Mutating a nanobody against a Neisseria glycosyltransferase

The target is a glycosyltransferase family 2 protein from Neisseria, or possibly one domain of it.

Target sequence: MGKKLISISMVRNENDVIESFVRHNLELMDEMHIIDHGSSDGTREILIQLKEEGLPVFIYQYQALKFNHEQLVNQLMKQLVVKDEAIDFVFPLDADEFISCPSRTMLEQLLDVIGENRIGMYLWRGYLPTSLQYNPDFTTQFTEQRLETLFTPKVIIPRWAVESCSVIIGCHYMLDKDGNKVKSTLFHSPDYRGLHSWFIEQFSAQFAETDLLWLGHFPIRSLNQHIKKSSKSPS

Starting nanobody, numbered sequentially along its chain: QVQLVESGGGLVQAEGSLRLSCLVSGDFPKYADMGWYRQAPGKQREFVARITGMGRISYADSVRGRFTISKDNSKKTLYLQMGSLQPEDTAVYYCRLINDDIYWGQGTQVTVSS

Predicted complex (target, then binder):
């Protein structure tokens, strides 16, 4: 039996990347649910165009400034799984995060490794451009020394955890109803050595060693994008 | 704005076949999530088969290998080819479409006699 996989994202002013973000991750997701949190740079218009193309992109606009990122994401994903009993996993994604996996079939097989009563976790691989031109490949990879201290997981949330647990801001881990951190299965490369004991202590982690699943992270994509993000962020 | 109309149900002997159709009227999103559910008397509605908006197909274990779901976007129609039917497949079969909202058809009765 196949799975139904959805993503949930909160975005603001990501016009340079939002189309690539949607098109890339829809190769692995069945639906992408996107909260537009006050974009003014054309991001929403791009999302509407993608939806009008017929892609399974769902756009949400919240007017109230009282709701924070964590509340909105937790509320929406719980509403979605109540609405659609077929949803098996939720993937929280920032607009600069691109899931890397060879195929949807491989992703579904890796999700079976997570196990009962656990959430999934996978790791960023950060990419900086060799120049400030749009979307170049980096020749440098994560180094364990530098990226180890900055490297954080992102959660993969099975349905049961959507129903009974909550993500924390940044979606790096979850808490259960009693406030305890939810146990995890961490997907990591064979070269990752630095944080096993910490993950065991924090999340009772089990490890799935693989080069087949990681989260591409593109925080700086061009000089123009970098200047815009630095000068227009009110948060 | 979207209406779903099922057809093709009826009475069939065990081991027989039926083909259900679900015609979508109104707006038809190209990448709609569509599926078939069924409800036997006194039971909860249960999943049968699904095609996601990206074309990925899933079946309930009870029908895998016997039923085939397909979609024709040009005809705005979802199909369920049901083979090797058993009395336990007797139910009202519902078409479902998900876009911004969830839409259900009114259902078509399938009765499998022993």
């Amino acid at each position: 039996m196949g799975k139904k996989l959805i993503s949930i994202s909160m975005v603001r002013n990501e016009n340079d990347v939002i189309e690539s973000f949607v098109r890339h991750n829809l190769e692995l997701m069945d639906e992408m649910h996107i909260i537009d949190h006050g974009s003014s740079d054309g991001t929403r218009e791009i999302l509407i165009q993608l939806k009008e193309e017929g892609l399974p992109v769902f756009i949400y606009q919240y007017q109230a400034l009282k709701f924070n990122h964590e509340q909105l994401v937790n509320q929406l994903m719980k509403q979605l799984v109540v609405k659609d009993e077929a949803i098996d996993f939720v993937f929280p994604l920032d607009a600069d995060e691109f899931i890397s996996c060879p195929s949807r079939t491989m992703l579904e097989q890796l999700l079976d490794v997570i196990g009962e009563n656990r959430i999934g976790m996978y790791l960023w691989r950060g990419y900086l451009p060799t120049s400030l031109q749009y979307n170049p490949d980096f020749t440098t990879q994560f180094t364990e020394q530098r990226l180890e201290t900055l490297f954080t997981p992102k959660v993969i949330i099975p349905r049961w955890a959507v129903e009974s647990c909550s993500v924390i801001i940044g979606c790096h881990y979850m808490l259960d109803k009693d406030g305890n951190k939810v146990k995890s299965t961490l997907f990591h490369s064979p070269d990752y050595r630095g944080l096993h004991s910490w993950f065991i202590e924090q999340f009772s982690a089990q490890f799935a060693e693989t080069d087949l699943l990681w989260l591409g992270h593109f925080p700086i994509r061009s000089l123009n994008q970098h200047i815009k993000k630095s000068s227009k962020s009110p948060s | 704005q979207v209406q779903l109309v099922e057809s093709g149900g009826g009475l069939v002997q065990a081991e027989g076949s039926l083909r259900l159709s679900c015609l979508v009227s109104g707006d038809f999103p190209k990448y709609a999530d569509m599926g078939w559910y069924r409800q036997a008397p006194g039971k909860q509605r249960e999943f049968v088969a699904r095609i996601t908006g990206m074309g990925r197909i899933s079946y309930a274990d009870s029908v895998r290998g016997r039923f085939t779901i397909s979609k024709d976007n040009s005809k705005k129609t979802l199909y369920l080819q049901m083979g090797s039917l058993q009395p336990e497949d007797t139910a009202v079969y519902y078409c479902r479409l998900i876009n911004d909202d969830i839409y259900w058809g009114q259902g078509t009765q399938v009765t499998v006699s022993s």

Every structure and binding effect described here is inferred by computation rather than measured.

Q: The binder's D33, in CDR1, forms a salt bridge with target K4 and lies near the like charges of target E31 and D84. Suppose D33E is present. Is the nanobody a poorer binder?

A: No, it is predicted to be a far better one, and this design becomes the incumbent, the best so far and the base for further mutations. E33 keeps the salt bridge and both acidic neighbours, and now also packs against target K4. The extra methylene probably lets it reach the lysine more comfortably, although contacts shift elsewhere too.

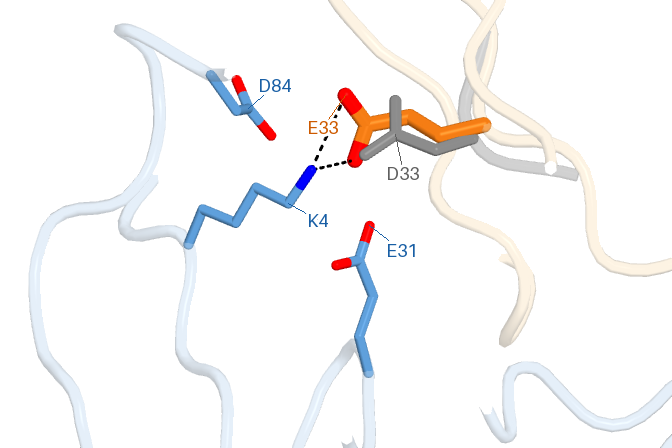
D33E beside target K4, E31 and D84, with the old side chain gray, the new one orange and target residues blue. Dashes in these pictures mark polar contacts in a single prediction; only those that persist from model to model count as bonds in the text.

Q: The binder's Y31, in CDR1, rests against target K51, L55, P56 and F58. Its R56, in CDR2, hydrogen bonds to the backbone of target L26, E27 and M29, forms a salt bridge with D30, and lies against R104 despite their shared charge. What happens to binding in the Y31G/R56M design?

A: It likely goes down sharply, and the incumbent stays. The nanobody cannot be placed reliably, so its new contacts are unknown. Glycine removes the ring and methionine lacks arginine's charge and hydrogen bond donors; either loss could be responsible.

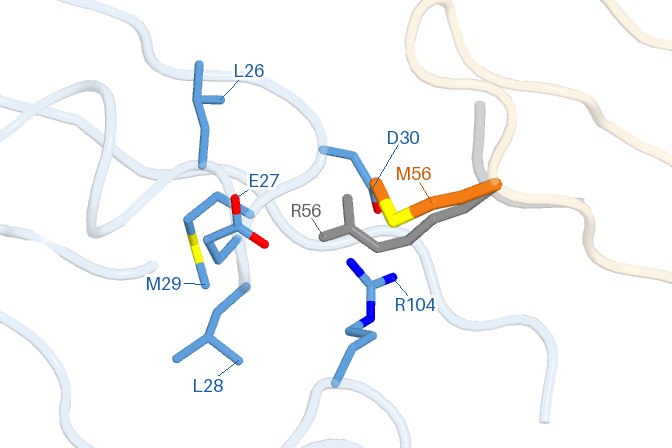
R56M, overlaid on the earlier pose, with target L26 through D30 and R104.

Q: The binder's S58, in CDR2, sits against target G2, while its N99, in CDR3, only grazes target F58. Could you say whether S58A/N99G is likely to hurt the interaction?

A: No, the predicted interaction stays about the same, and the incumbent is kept. A58 still meets target G2 and G99 still grazes target F58, which may explain why little changes. Elsewhere, binder Y37 and R96 gain polar contacts with target E85, while binder I102 leaves target D84.

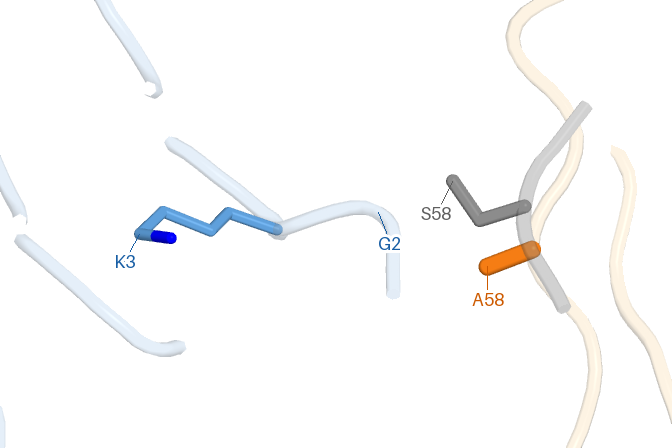
S58A beside target G2 and K3.

Q: Does N99G alone, at that CDR3 position on the fringe of target F58, disrupt the binder's association with the target?

A: Yes, the modelled association is weaker, so the incumbent stands. G99 still hardly reaches target F58, and binder R96 gains a salt bridge with target E85, so the contacts do not explain the decline.

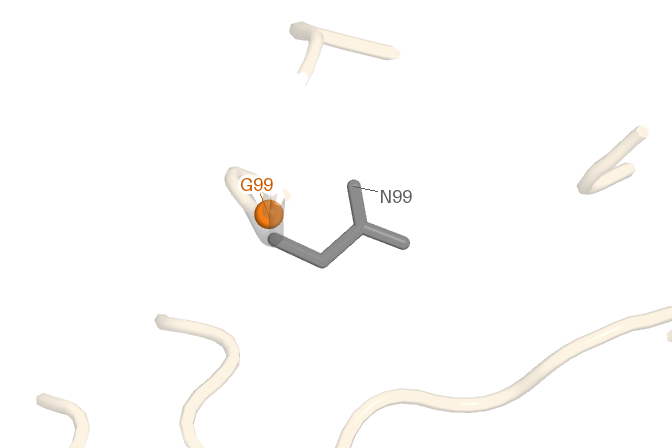
N99G, with no target residue close enough to be drawn.

Q: Binder Y31 lies on the target patch around P56 and F58, and binder R56 bonds to target D30 and the backbone before it. Does Y31F/R56L confer improved recognition of the target?

A: No, predicted recognition worsens greatly, and neither mutation is kept. No dependable bound arrangement emerges. Phenylalanine drops only a hydroxyl, whereas leucine gives up all of arginine's polar chemistry. That makes R56L the likelier culprit, but this pair cannot settle it.

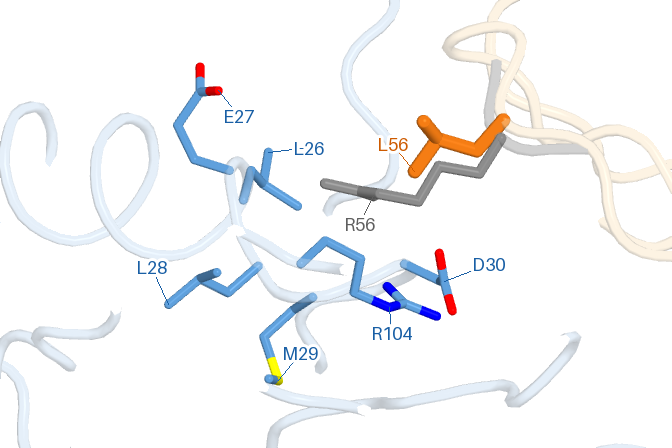
R56L, superimposed on the earlier pose, with target L26 through D30 and R104.

Q: The binder's D100, in CDR3, forms a salt bridge with target K51 and a backbone hydrogen bond to target K83, while its R56 pairs with target D30. Tighter or looser binding after R56Y/D100E?

A: Much looser, by prediction, and the incumbent holds. The complex is too uncertain to read contacts from. Glutamate preserves the charge at position 100, while tyrosine cannot form a salt bridge from position 56, though their effects are not separated here.

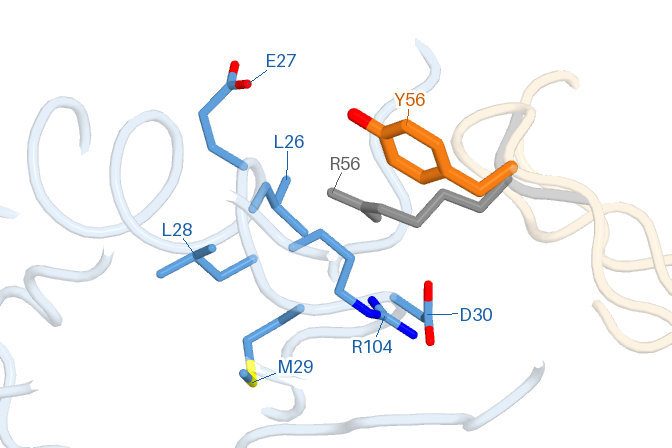
R56Y, placed on the earlier pose, with target L26 through D30 and R104.

Q: In CDR3, binder I98 only brushes target K4, E31 and D84, and binder N99 brushes target F58. Suppose I98L/N99G is present. Does the nanobody become a poorer binder?

A: No, it is expected to be a better one, and both mutations join D33E in the new incumbent. L98 packs against target D84, the G99 backbone hydrogen bonds to target K83, and binder Y37 and R96 engage target E85. Since N99G alone fares worse, leucine makes the difference when glycine is present. Its different branching may fit better, with glycine perhaps letting the loop adjust, but I98L alone is untested.

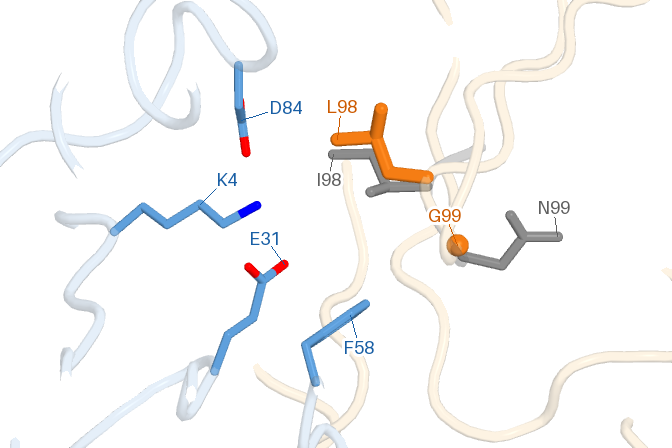
I98L/N99G with target K4, E31, F58 and D84.

Q: In this incumbent, binder R56 still bonds to target D30 and the backbone of L26, E27 and M29. What happens to binding in the R56V design?

A: Predicted binding goes down steeply, and the incumbent is unchanged. No trustworthy placement is found, and this time the loss belongs to position 56 alone. Short, nonpolar valine presumably leaves the target's backbone carbonyls and carboxylate without their partner.

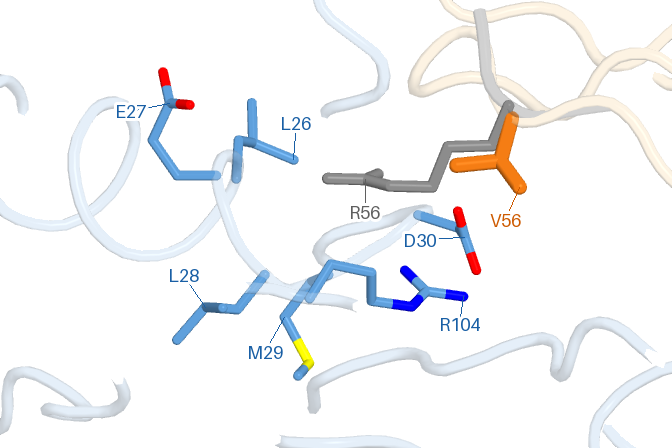
R56V, overlaid on the earlier pose, with target L26 through D30 and R104.

Q: Binder Y31 now touches target K51, G54 and F58, and binder R96, in CDR3, forms a salt bridge with target E85. Could you tell me whether Y31F/R96K is likely to hurt the interaction?

A: Yes, it is predicted to hurt it badly, so the incumbent remains. The nanobody's position becomes uncertain even though both mutations are conservative. The tyrosine hydroxyl may matter, or arginine's reach and forked tip, or both.

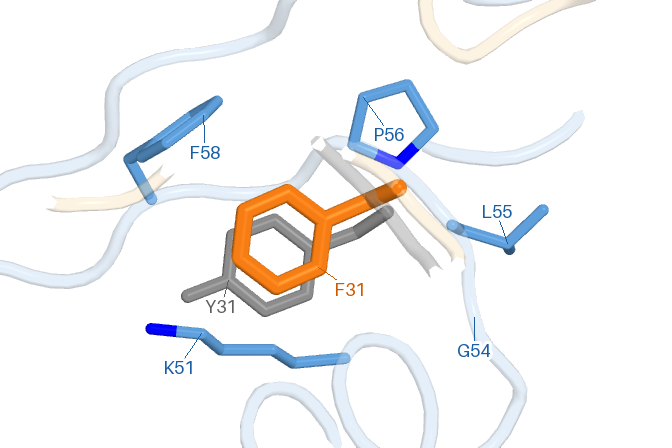
Y31F with target K51, G54, L55, P56 and F58.

Q: Binder R56 donates hydrogen bonds to the target backbone beside D30. Does R56T disrupt the association?

A: Yes, the computed association is severely disrupted, and the mutation is dropped. There is no reliable complex to inspect. Threonine can donate a hydrogen bond, but it is uncharged and probably too short to reach those backbone groups.

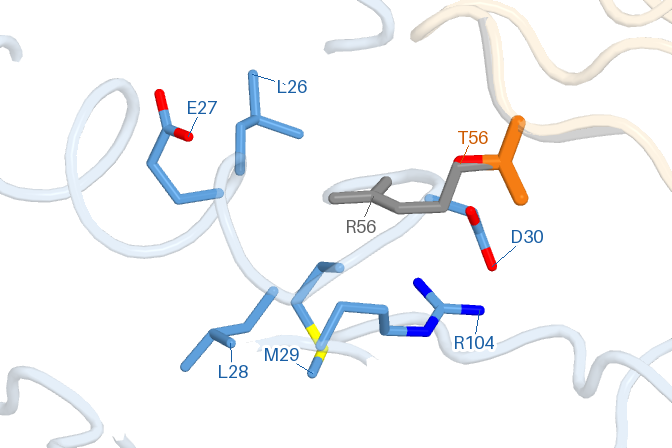
R56T, set on the earlier pose, with target L26 through D30 and R104.

Q: In CDR2, binder G53 skims target G54 and P56, and binder M54 nestles against target L26, D30 and P56. Does G53Y/M54L confer improved recognition?

A: No, recognition is predicted to be far worse, and the incumbent stays. The modelling settles on no clear binding position. Tyrosine may crowd the site or strain a turn that needs glycine, and branched leucine may fit less well than flexible methionine. Neither is tested separately.

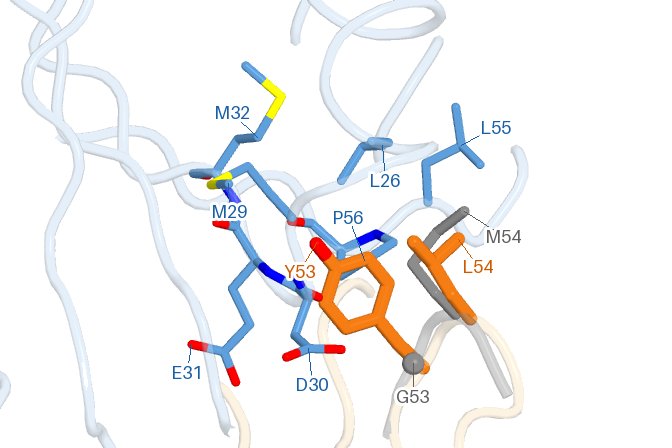
G53Y/M54L, overlaid on the earlier pose, with target residues including L26, D30 and P56.

Q: Binder R56 and R96 form salt bridges with target D30 and E85, respectively. Tighter or looser binding after R56K/R96S?

A: Far looser is the prediction, so neither is carried forward. New contacts cannot be assigned with confidence. Lysine keeps the charge but may not span the same backbone groups, while serine cannot form a salt bridge. The pair leaves open whether lysine alone would serve at position 56.

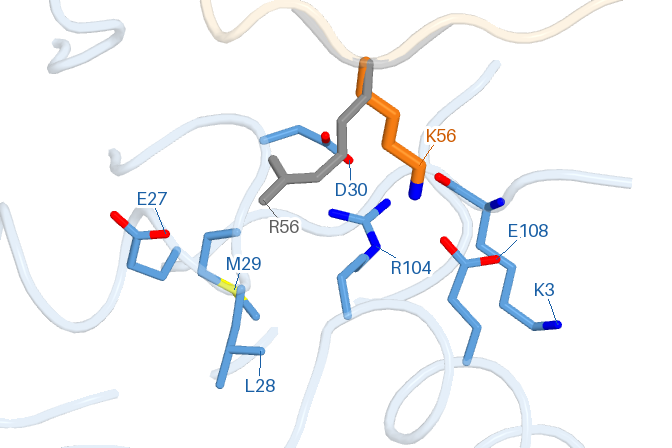
R56K, placed on the earlier pose, with target residues including E27, M29, D30 and R104.

Q: Besides making polar bonds, binder R56 packs against target R104. Suppose R56F is present. Is this design a poorer binder?

A: Yes, it is computed to be a much poorer one, and the incumbent holds. No convincing complex results. An aromatic ring could in principle stack on target R104, but that apparently cannot replace the lost polar bonds.

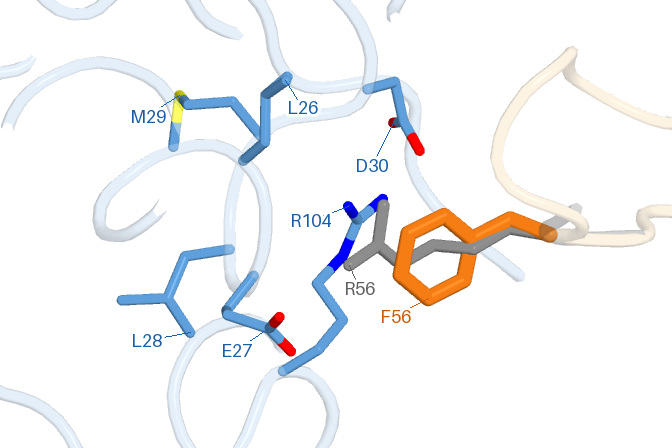
R56F, superimposed on the earlier pose, with target L26 through D30 and R104.

Q: Binder R56 sits close to both the target's negative D30 and its positive R104. What happens to binding in the R56E design?

A: It is expected to go down a long way, leaving the incumbent in place. The bound geometry is unresolved. Glutamate might attract target R104, but it probably repels target D30 and has no side-chain donor to offer the backbone carbonyls.

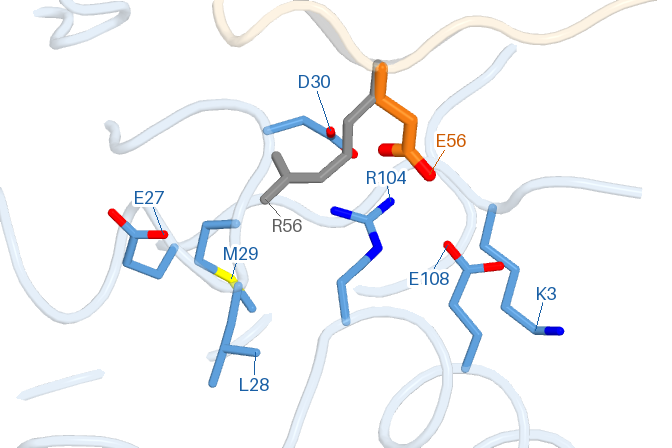
R56E, set on the earlier pose, with target residues including E27, D30, R104 and E108.

Q: Binder S58 now scarcely meets target G2, and binder D100 holds its salt bridge with target K51 and its backbone bond to target K83. Could you let me know whether S58A/D100Y is likely to hurt the interaction?

A: No, it is predicted to help, and this design becomes the incumbent. Y100 gives up the salt bridge but packs against target F58 and Y60, hydrogen bonds to the backbone of target I59, and keeps the bond to target K83. A58 makes no steady contact. Aromatic packing is a plausible reason for the gain, but S58A may contribute, since it earlier appears to offset N99G.

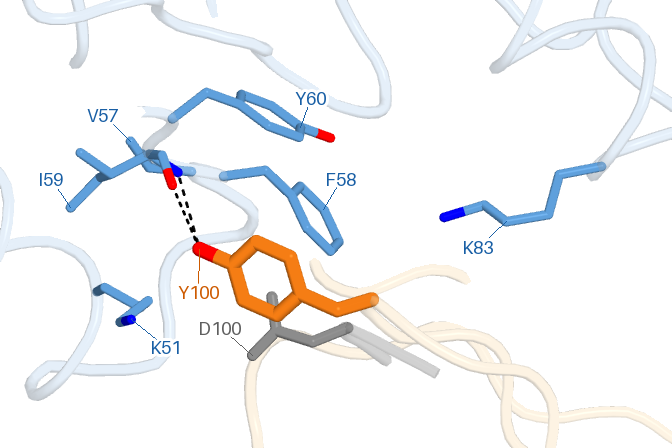
D100Y with target K51, V57, F58, I59, Y60 and K83.

The best design overall is D33E/S58A/I98L/N99G/D100Y. It is predicted to bind far better than the starting nanobody, with moderate confidence in its modelled interface.

Final sequence: QVQLVESGGGLVQAEGSLRLSCLVSGDFPKYAEMGWYRQAPGKQREFVARITGMGRIAYADSVRGRFTISKDNSKKTLYLQMGSLQPEDTAVYYCRLLGYDIYWGQGTQVTVSS

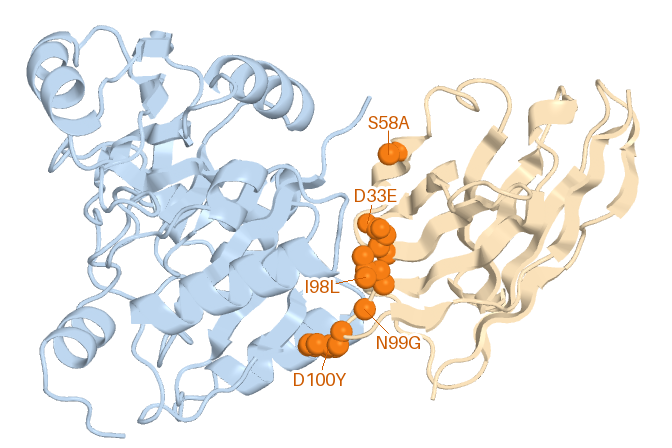
The whole final complex, with the target pale blue, the binder pale orange and the side chains that differ from the start as orange spheres.

What the predictions favor most clearly is arginine at binder position 56, where one long, positive side chain can engage both target D30 and the nearby backbone. Valine, threonine, phenylalanine and glutamate each fare far worse there, as does every paired change that removes this arginine. At binder position 33, facing target K4, they favor glutamate over the shorter aspartate.

In CDR3, the favored design sets leucine at 98 against target K83 and D84, glycine at 99 with its backbone bonded to K83, and tyrosine at 100 on target F58 and Y60, the last tested only alongside binder S58A. The predictions argue against N99G on its own. They also support keeping the binder's aromatic Y31, small G53, flexible M54 and positive R96, although the evidence for each comes only from paired mutations.